# Interface changes in an antibody Fv against D-aminoacyl-tRNA deacylase

The starting design is an antibody Fv of 223 residues that has no reliably predicted placement on its target, D-aminoacyl-tRNA deacylase from Bacillus cytotoxicus. All structures and outcomes described here are computed, and none is measured.

Target sequence: MRVVLQRSKEASVTVDGEIVGQIPFGLTLLVGITHEDTEQDAAYIAEKIANLRIFEDENGKMNHSILDVKGQVLSISQFTLYGDCRKGRRPNFMNAAKPDYAERLYDFFNEEIRKQGLHVETGKFGAMMDVSLVNDGPVTLIVESK

Starting design: VH: QVQLQESGPGLVKPSETLSLTCTVSGFSLLYLIIHWVRQAPGKGLEWLGVIWGDVYTEYNTPFTSRLTISVDTSKNQFSLKLSSVTAADTAVYYCARRLEFALEHWGQGTLVTVSS VL: EIVLTQSPDFQSVTPKEKVTITCRASQSISSYLHWYQQKPDQSPKLLIKHASELQSGIPSRFSGSGSGTDFTLTINSLEAEDAATYYCQQSLNGPRTFGQGTKLEIK

Computed backbone of the complex, before any changes:
């Protein structure tokens, strides 16, 4: 399981011209799932993201988690994170999970984040989505389970 | 907004191949999850298969040897081909877009009749 | 294959009455069940997703309930425009399957 995490000021996701999820501050996640991923992989990443110390304290040190700063999560499914670009001009996506399995595991992942005490906003799985964010920092990390 | 429209031959002879297209108004077919469903006259809905961009396809078990679902991004079209048709394949054929597990957007359907 | 059995197959109904349609799965499908309405010569239309989530733009007289194997679609105050055939569909595992349909007609 692979997540691109961006520390975010205001962020939102729009489907068909309407905002379907938004946060004022916190983390925007782009979530990629492969066919080999399990609930254990999702739970691991959810706990790690909730506890990563990537927010500044009063002294400007990165000692706070998203929980400490009461940030919110915007979670976006992104199957293209497993795009293989090593050959030709066209990315290869053979490692992406089946849509029904990918969506079930994505929903499980979002619920695991909520169990950490975080508010989670989502897009629409399988929709064309316009994602808007102001990266706060910038701070961008790739979190993987394998 | 994604809009779906099926197009097909109307009439196909037994043993021939039925060919349908689903034209999509939108330019990023890689994100689309399209299901094909058919309905014989006076009968219920029958799931045929699914395609997710050019990444994944799955067919209902009775059709695995006869059915091909594909995408042509240059034409903004999904295609369905069903070989060796019989009168039992007479139906209205639908393409439908999946969002959040459900089939939220349906085309108008196209009737295909298999007859001599 | 997961078999969905709807009940009844057909019902003649009076406007403003409460109507209940059931769908029973041959095995547990959690809440991965969806309801569609199909009027004559029209495409199916999504009403309820995930057993109980009302689709945007669907009148609030429609509701869904259940989990596991037993699911219910309820129309609380039937209107004449609700005369249609109703289908359940499971999305837990491929191949996806539909119930056989329930036809509602107005008396």
């Amino acid at each position: 399981m692979r997540v691109v995490l961006q520390r975010s000021k205001e962020a939102s996701v729009t489907v068909d011209g309407e905002i379907v999820g938004q946060i004022p501050f916190g983390l925007t996640l782009l979530v990629g799932i492969t066919h080999e991923d399990t609930e254990q992989d999702a739970a691991y990443i959810a706990e790690k993201i909730a506890n990563l110390r990537i927010f500044e304290d009063e002294n400007g040190k990165m000692n706070h988690s998203i929980l400490d700063v009461k940030g919110q999560v915007l979670s976006i499914s992104q199957f293209t994170l497993y795009g293989d670009c090593r050959k030709g001009r066209r990315p290869n996506f053979m490692n992406a999970a089946k849509p029904d399995y990918a969506e079930r595991l994505y929903d499980f992942f979002n619920e695991e984040i909520r169990k950490q005490g975080l508010h989670v906003e989502t897009g629409k799985f399988g929709a064309m989505m316009d994602v808007s964010l102001v990266n706060d920092g910038p701070v961008t990390l790739i979190v993987e389970s394998k | 907004q994604v809009q779906l429209q099926e197009s097909g031959p109307g009439l196909v002879k037994p043993s021939e191949t039925l060919s349908l297209t689903c034209t999509v108004s939108g330019f990023s077919l890689l994100y689309l999850i399209i299901h094909w469903v058919r309905q014989a006259p006076g009968k219920g809905l029958e799931w045929l298969g699914v395609i997710w961009g050019d990444v994944y396809t799955e067919y209902n078990t009775p059709f695995t040897s006869r059915l091909t679902i594909s995408v042509d991004t240059s034409k903004n079209q999904f295609s369905l081909k069903l070989s060796s048709v019989t009168a039992a394949d007479t139906a209205v054929y639908y393409c439908a877009r999946r969002l959040e597990f459900a089939l939220e957007h349906w085309g108008q359907g196209t009737l295909v009749t298999v007859s001599s | 294959e997961i078999v969905l059995t709807q009940s009844p197959d057909f019902q003649s109904v009076t406007p403003k009455e409460k109507v209940t349609i059931t769908c029973r799965a041959s095995q547990s499908i959690s809440s991965y069940l969806h309801w569609y309405q199909q009027k004559p010569d029209q495409s199916p239309k999504l009403l309820i997703k995930h057993a109980s989530e009302l689709q945007s733009g669907i009148p609030s007289r429609f509701s869904g309930s259940g989990s596991g194997t037993d699911f219910t679609l309820t129309i609380n105050s039937l209107e004449a425009e609700d005369a249609a055939t109703y289908y359940c569909q499971q999305s837990l595992n491929g191949p996806r399957t539909f119930g056989q349909g329930t036809k509602l007609e107005i008396k």

Residues are numbered sequentially along each chain, not by an antibody convention. Each variant is compared with its parent, the best design so far.

## Heavy-chain Y31Q + V55Y

Neither Y31 in CDR-H1 nor V55 in CDR-H2 has assignable contacts. Once these changes are introduced, the predicted interaction remains equally poor, and the parent stays.

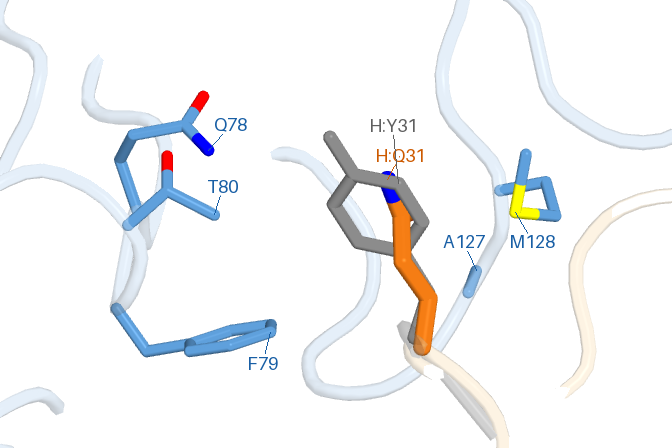
Heavy-chain Y31Q near target F79, T80 and M128, with the old side chain gray, the new one orange and target residues blue. Only one of the repeated predictions is pictured each time, with dashes for its possible hydrogen bonds; the text goes by what most predictions agree on, which may be fewer bonds.

## Heavy-chain S28V + I33F and light-chain S91R

These changes enlarge side chains in CDR-H1 and add a charge to CDR-L3, again at positions without defined partners. The variant seems, in prediction, to bind as poorly as the parent and is set aside.

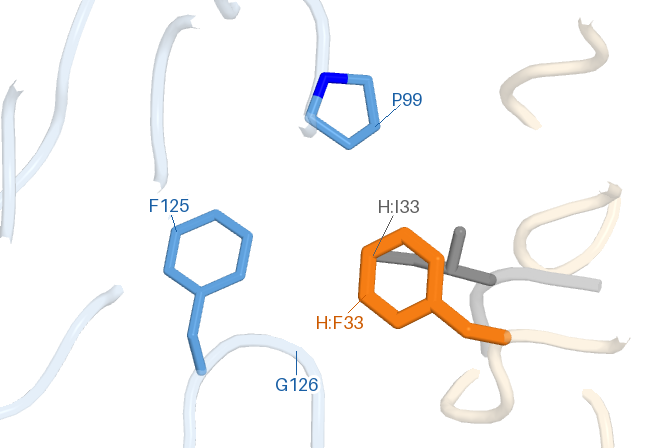
Heavy-chain I33F with target P99, F125 and G126.

## Heavy-chain V55F + R98Y + L99S

Here CDR-H2 gains a ring, while CDR-H3 exchanges arginine and leucine for uncharged polar residues. Modelled binding is unaffected. The Fv still lacks a credible placement, and the parent stands.

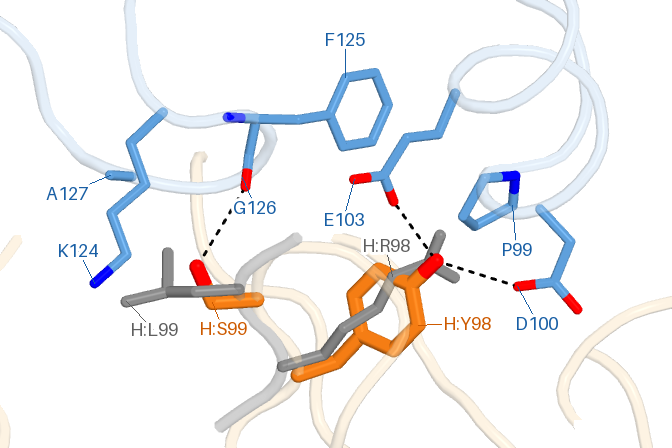
Heavy-chain R98Y + L99S with target D100, E103 and K124 to A127.

## Heavy-chain Y31F + Y56W and light-chain G94D

In the still unplaced parent, these changes remove a hydroxyl from CDR-H1, enlarge a CDR-H2 ring and put an acid in CDR-L3. They are expected to improve binding greatly, and all are carried forward.

Heavy-chain F31 lies against target F79 and M128, and heavy-chain W56 against target K98 and P99. Phenylalanine plausibly suits its nonpolar neighbours because it has no hydroxyl to bury. Light-chain D94 looks less comfortable beside the similarly charged target D100. No single change can be credited.

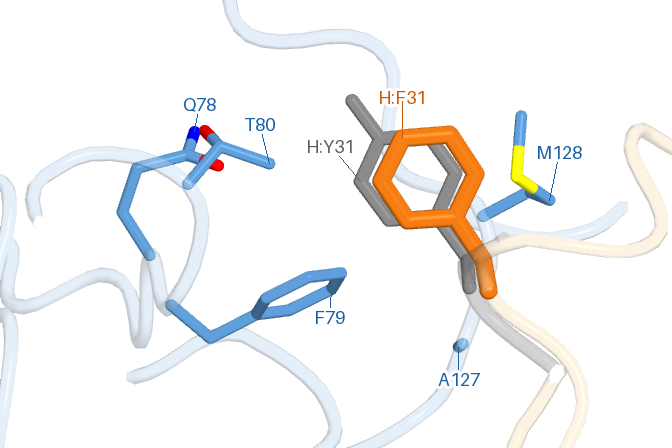
Heavy-chain Y31F with target F79, T80 and M128.

## Heavy-chain R98Q and light-chain L92Q

Heavy-chain R98 touches target P99 and forms salt bridges with target D100 and E103, while light-chain L92 makes a backbone hydrogen bond to target R104. For predicted binding, replacing them is of little consequence, and the parent stays.

Q98 hydrogen-bonds to target D100, and Q92 keeps the backbone bond. The salt bridges appear dispensable, although new contacts from heavy-chain I33 and W52 to target F125 may compensate.

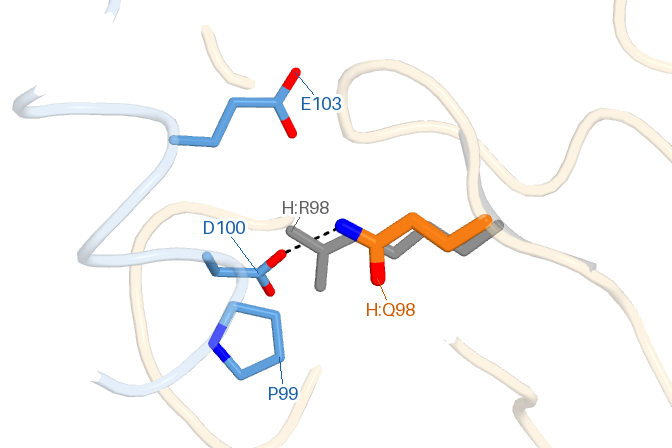
Heavy-chain R98Q with target P99, D100 and E103.

## Heavy-chain W52L + W56F

In CDR-H2, W52 rests against target F79, A96 and P99, and W56 against target K98 and P99. The computed verdict on shrinking both is a large loss, and the variant is dropped.

The Fv can no longer be placed reliably. Lost aromatic surface around target P99 is a possible cause.

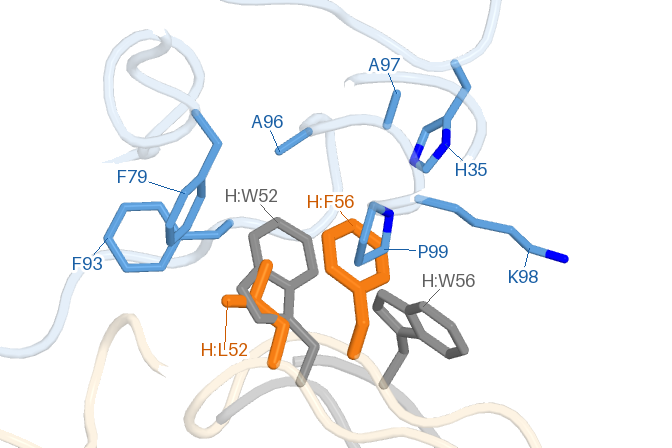
Heavy-chain W52L + W56F with target F79, F93 and A96 to P99.

## Heavy-chain S28V + W56A and light-chain Y32Q

Heavy-chain S28 grazes target M128, heavy-chain W56 covers target K98 and P99, and light-chain Y32 in CDR-L1 leans on target R104. Once all three are replaced, the predicted interaction persists about unaltered, and the parent is kept.

V28 meets target M128 more fully, whereas A56 and Q32 only brush their neighbours. Either these rings are not essential here, or gains such as heavy-chain I33 reaching target F125 and G126 offset their removal.

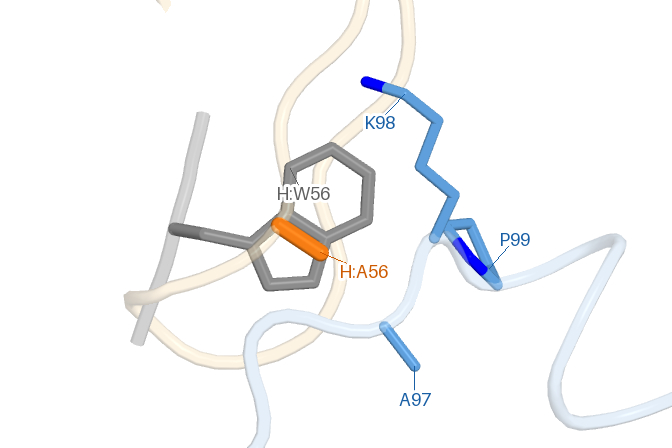
Heavy-chain W56A with target A97, K98 and P99.

## Heavy-chain W52Y + R98H

These changes replace the tryptophan spanning target F79, A96 and P99 and the arginine paired with target D100 and E103. The variant seems, in prediction, to bind far less strongly than the parent and is discarded.

No dependable placement survives, so contacts cannot explain the loss. A tyrosine hydroxyl may be unwelcome on this nonpolar patch, but the histidine could equally be responsible.

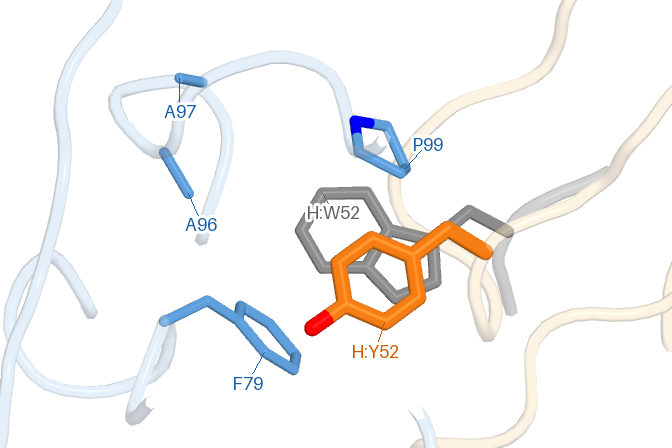
Heavy-chain W52Y with target F79, A96, A97 and P99.

## Heavy-chain L99I and light-chain L92Q

Here the changes fall on heavy-chain L99, lying along target K124, G126 and A127, and light-chain L92, bonded through its backbone to target R104. Modelled binding is enhanced, and the variant becomes the parent.

I99 retains target K124 and A127, Q92 keeps the backbone bond, and light-chain Y32 gains a hydrogen bond to target R104. Heavy-chain I33 also reaches target F125, while a few other contacts lapse. A small resettling of the interface may underlie the gain, but neither change is tested alone.

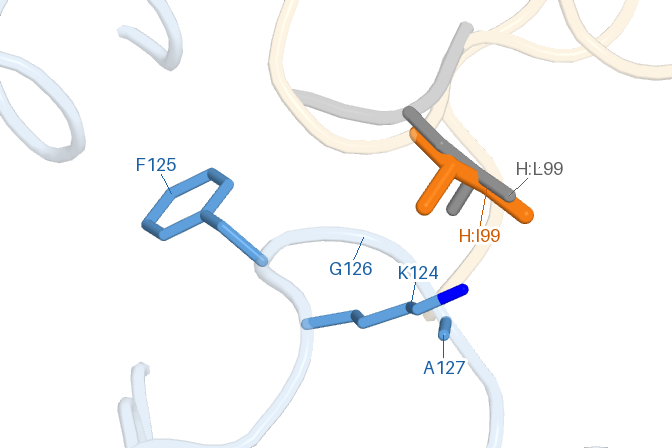
Heavy-chain L99I with target K124 to A127.

## Heavy-chain W52F + R98Q

In this parent, W52 contacts target F79, K98 and P99, and R98 bridges to target D100 and E103. The changes are expected to improve binding, and both are carried forward.

F52 keeps target F79 and P99, and Q98 hydrogen-bonds to target D100. A compact, wholly nonpolar ring may fit best, consistent with the poor leucine and tyrosine variants. The earlier neutral result involving R98Q hints that F52 matters more, without establishing it.

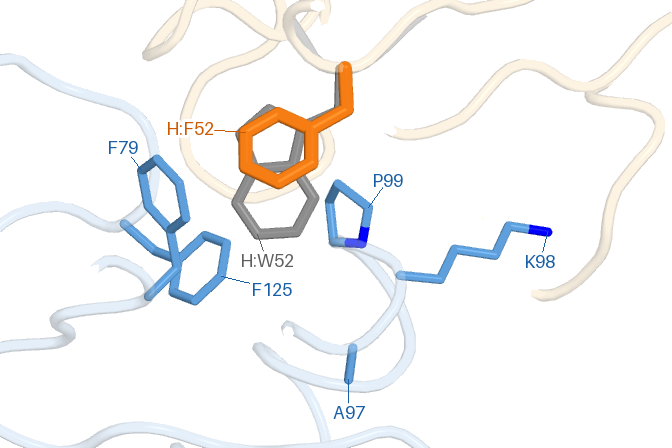
Heavy-chain W52F with target F79, K98, P99 and F125.

## Heavy-chain V55I + F101K

V55 touches target F93 and M94, while F101 in CDR-H3 lies across the helical target residues D100, E103 and R104. For predicted binding, the changes are slightly harmful, and the parent stays.

I55 contacts target F79 and F93. K101 forms salt bridges with target D100 and E103 but approaches the positive target R104, from which light-chain Y32 disengages. These costs may just outweigh the new ion pairs.

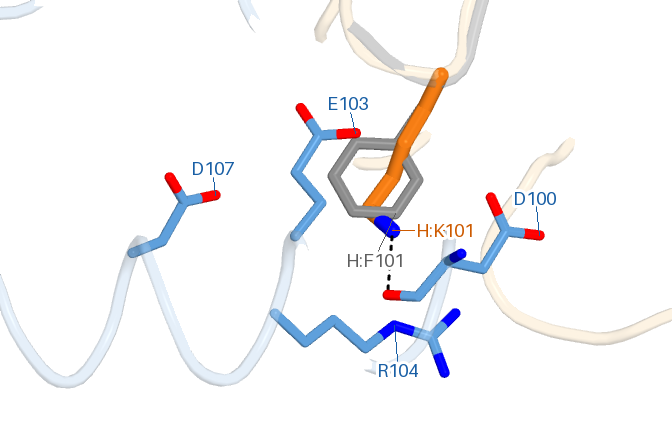
Heavy-chain F101K with target D100, E103, R104 and D107.

## Heavy-chain F31M and light-chain D94R

Heavy-chain F31 nestles against target F79, T80 and M128, and light-chain D94 sits near target D100. The computed verdict is a loss, so neither change is kept.

M31 gives up target T80, and R94 trades one like-charge neighbour for another, target K98. Light-chain Y32 also loses its hydrogen bond. Reversing the charge seems only to relocate the repulsion, and flexible methionine may fill the site less well than a ring.

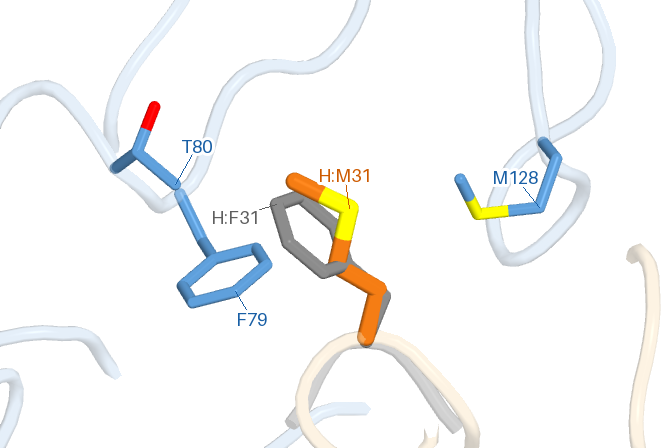
Heavy-chain F31M with target F79, T80 and M128.

## Heavy-chain F31G + F52W

Both phenylalanines touch target F79, with F31 also reaching target T80 and M128, and F52 target P99. Once they are replaced, the predicted interaction weakens, and the parent is retained.

G31 makes only glancing contact with target F79 and G126, while W52 adds target K98 and F125. The wider reach of tryptophan apparently cannot make up for the missing CDR-H1 ring, and may carry its own cost.

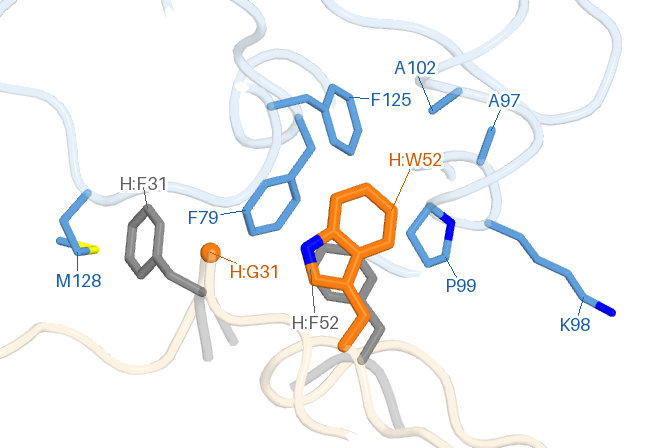
Heavy-chain F31G + F52W with target F79, K98, P99, F125 and M128.

## Heavy-chain F101L and light-chain Q55M + N93D

Heavy-chain F101 covers target D100, E103 and R104. Light-chain Q55 in CDR-L2 has no lasting partner, and light-chain N93 skims target R104. The variant seems, in prediction, to bind less strongly than the parent and is not kept.

M55 and D93 remain peripheral. L101 keeps the target's acids but misses target R104, and the hydrogen bond from light-chain Y32 disappears. A looser hold on that arginine is a likely reason.

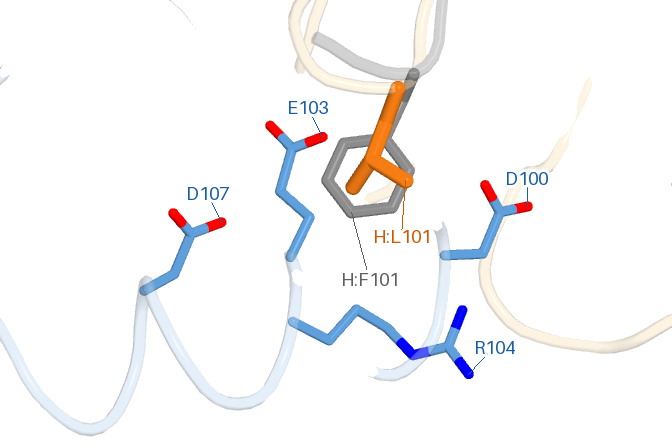
Heavy-chain F101L with target D100, E103, R104 and D107.

## Heavy-chain I99Q + F101K

Here polar residues replace I99, which contacts target K124 and A127, and F101, which contacts target D100, E103 and R104. Modelled binding is diminished, and the parent stands.

Q99 preserves the loop contacts and adds target G126, while K101 again pairs with the acids. Light-chain Y32 and S91 both lose their hydrogen bonds to target R104, suggesting that a neighbouring lysine unsettles this arginine.

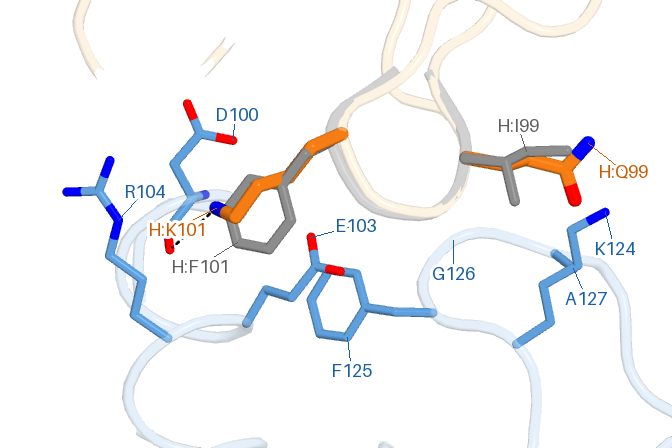
Heavy-chain I99Q + F101K with target D100, E103, R104 and K124 to A127.

## Heavy-chain F52W + W56Y

F52 sits against target F79 and P99, and W56 against target K98. Enlarging the first ring and shrinking the second is expected to weaken binding, so the parent stays.

W52 additionally reaches target K98, A102 and F125, and Y56 touches target K98 and P99. However, heavy-chain F31 leaves target T80 and light-chain Y32 loses its hydrogen bond. Extra local contact may come at the expense of fit elsewhere.

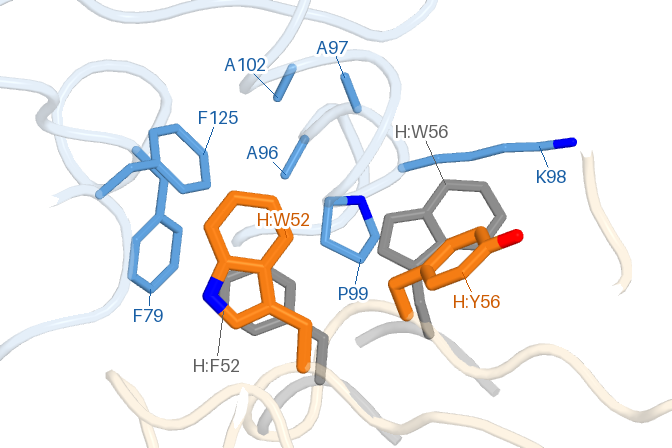
Heavy-chain F52W + W56Y with target F79, K98, P99, A102 and F125.

## Heavy-chain Q98R + F101L

Q98 hydrogen-bonds to target D100, and F101 spans target D100, E103 and R104. For predicted binding, the changes are very harmful, and they are discarded.

R98 recovers its salt bridges, but L101 rests only on target E103. Target R104 loses its bond to light-chain Y32 and now lies near the like-charged light-chain R96. Since earlier parents accommodate heavy-chain R98, the loss probably reflects removal of the ring or the combination.

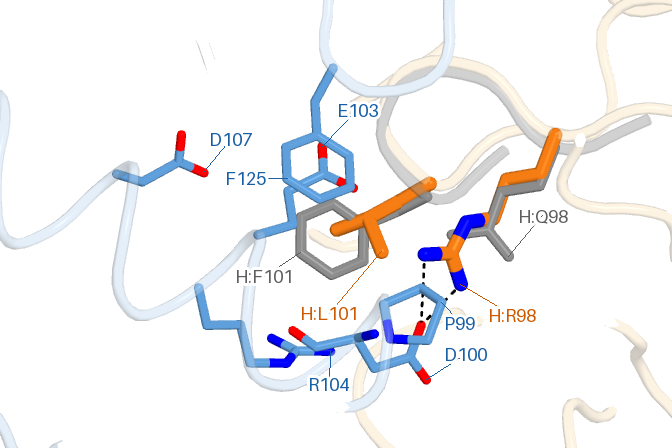
Heavy-chain Q98R + F101L with target P99, D100, E103 and R104.

## The resulting design and what the target favors

The best design is the heavy-chain W52F + R98Q variant, which also carries heavy-chain Y31F + Y56W + L99I and light-chain L92Q + G94D. It is predicted to bind far better than the starting design, with moderate confidence in the interface.

Final design: VH: QVQLQESGPGLVKPSETLSLTCTVSGFSLLFLIIHWVRQAPGKGLEWLGVIFGDVWTEYNTPFTSRLTISVDTSKNQFSLKLSSVTAADTAVYYCARQIEFALEHWGQGTLVTVSS VL: EIVLTQSPDFQSVTPKEKVTITCRASQSISSYLHWYQQKPDQSPKLLIKHASELQSGIPSRFSGSGSGTDFTLTINSLEAEDAATYYCQQSQNDPRTFGQGTKLEIK

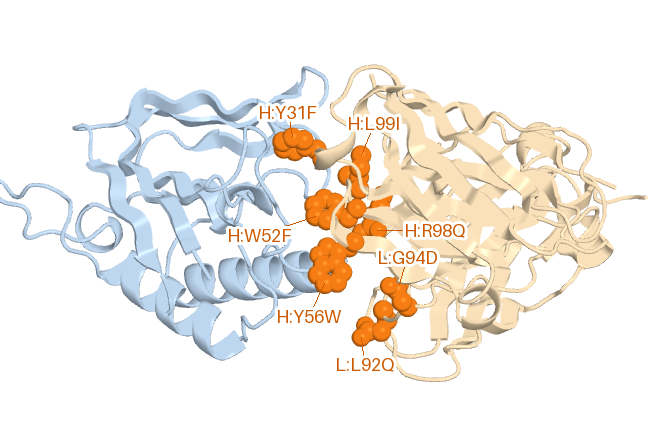
The whole final complex, with the target pale blue, the binder pale orange and side chains that differ from the start as orange spheres.

The predictions favor phenylalanine at three heavy-chain positions: 31 against target F79, T80 and M128, 52 against target F79 and P99, and 101 across target D100, E103 and R104. They also favor neutral, polar heavy-chain Q98 beside target D100 and branched, nonpolar heavy-chain I99 against target K124 and A127. Heavy-chain R97 and E100, never varied, hydrogen-bond to the backbone of that target loop, while heavy-chain position 56 appears more permissive.

Light-chain Y32 and the backbone at light-chain S91 and Q92 hold target R104, and light-chain R96 pairs with target D100. Most losses against the best design disturb the bonds to target R104.

The predictions disfavor removing the ring at heavy-chain 31 or 101, putting leucine, tyrosine or tryptophan in place of heavy-chain F52, and bringing positive charge near target R104, even to gain salt bridges. Because every variant combines changes, these preferences remain inferences.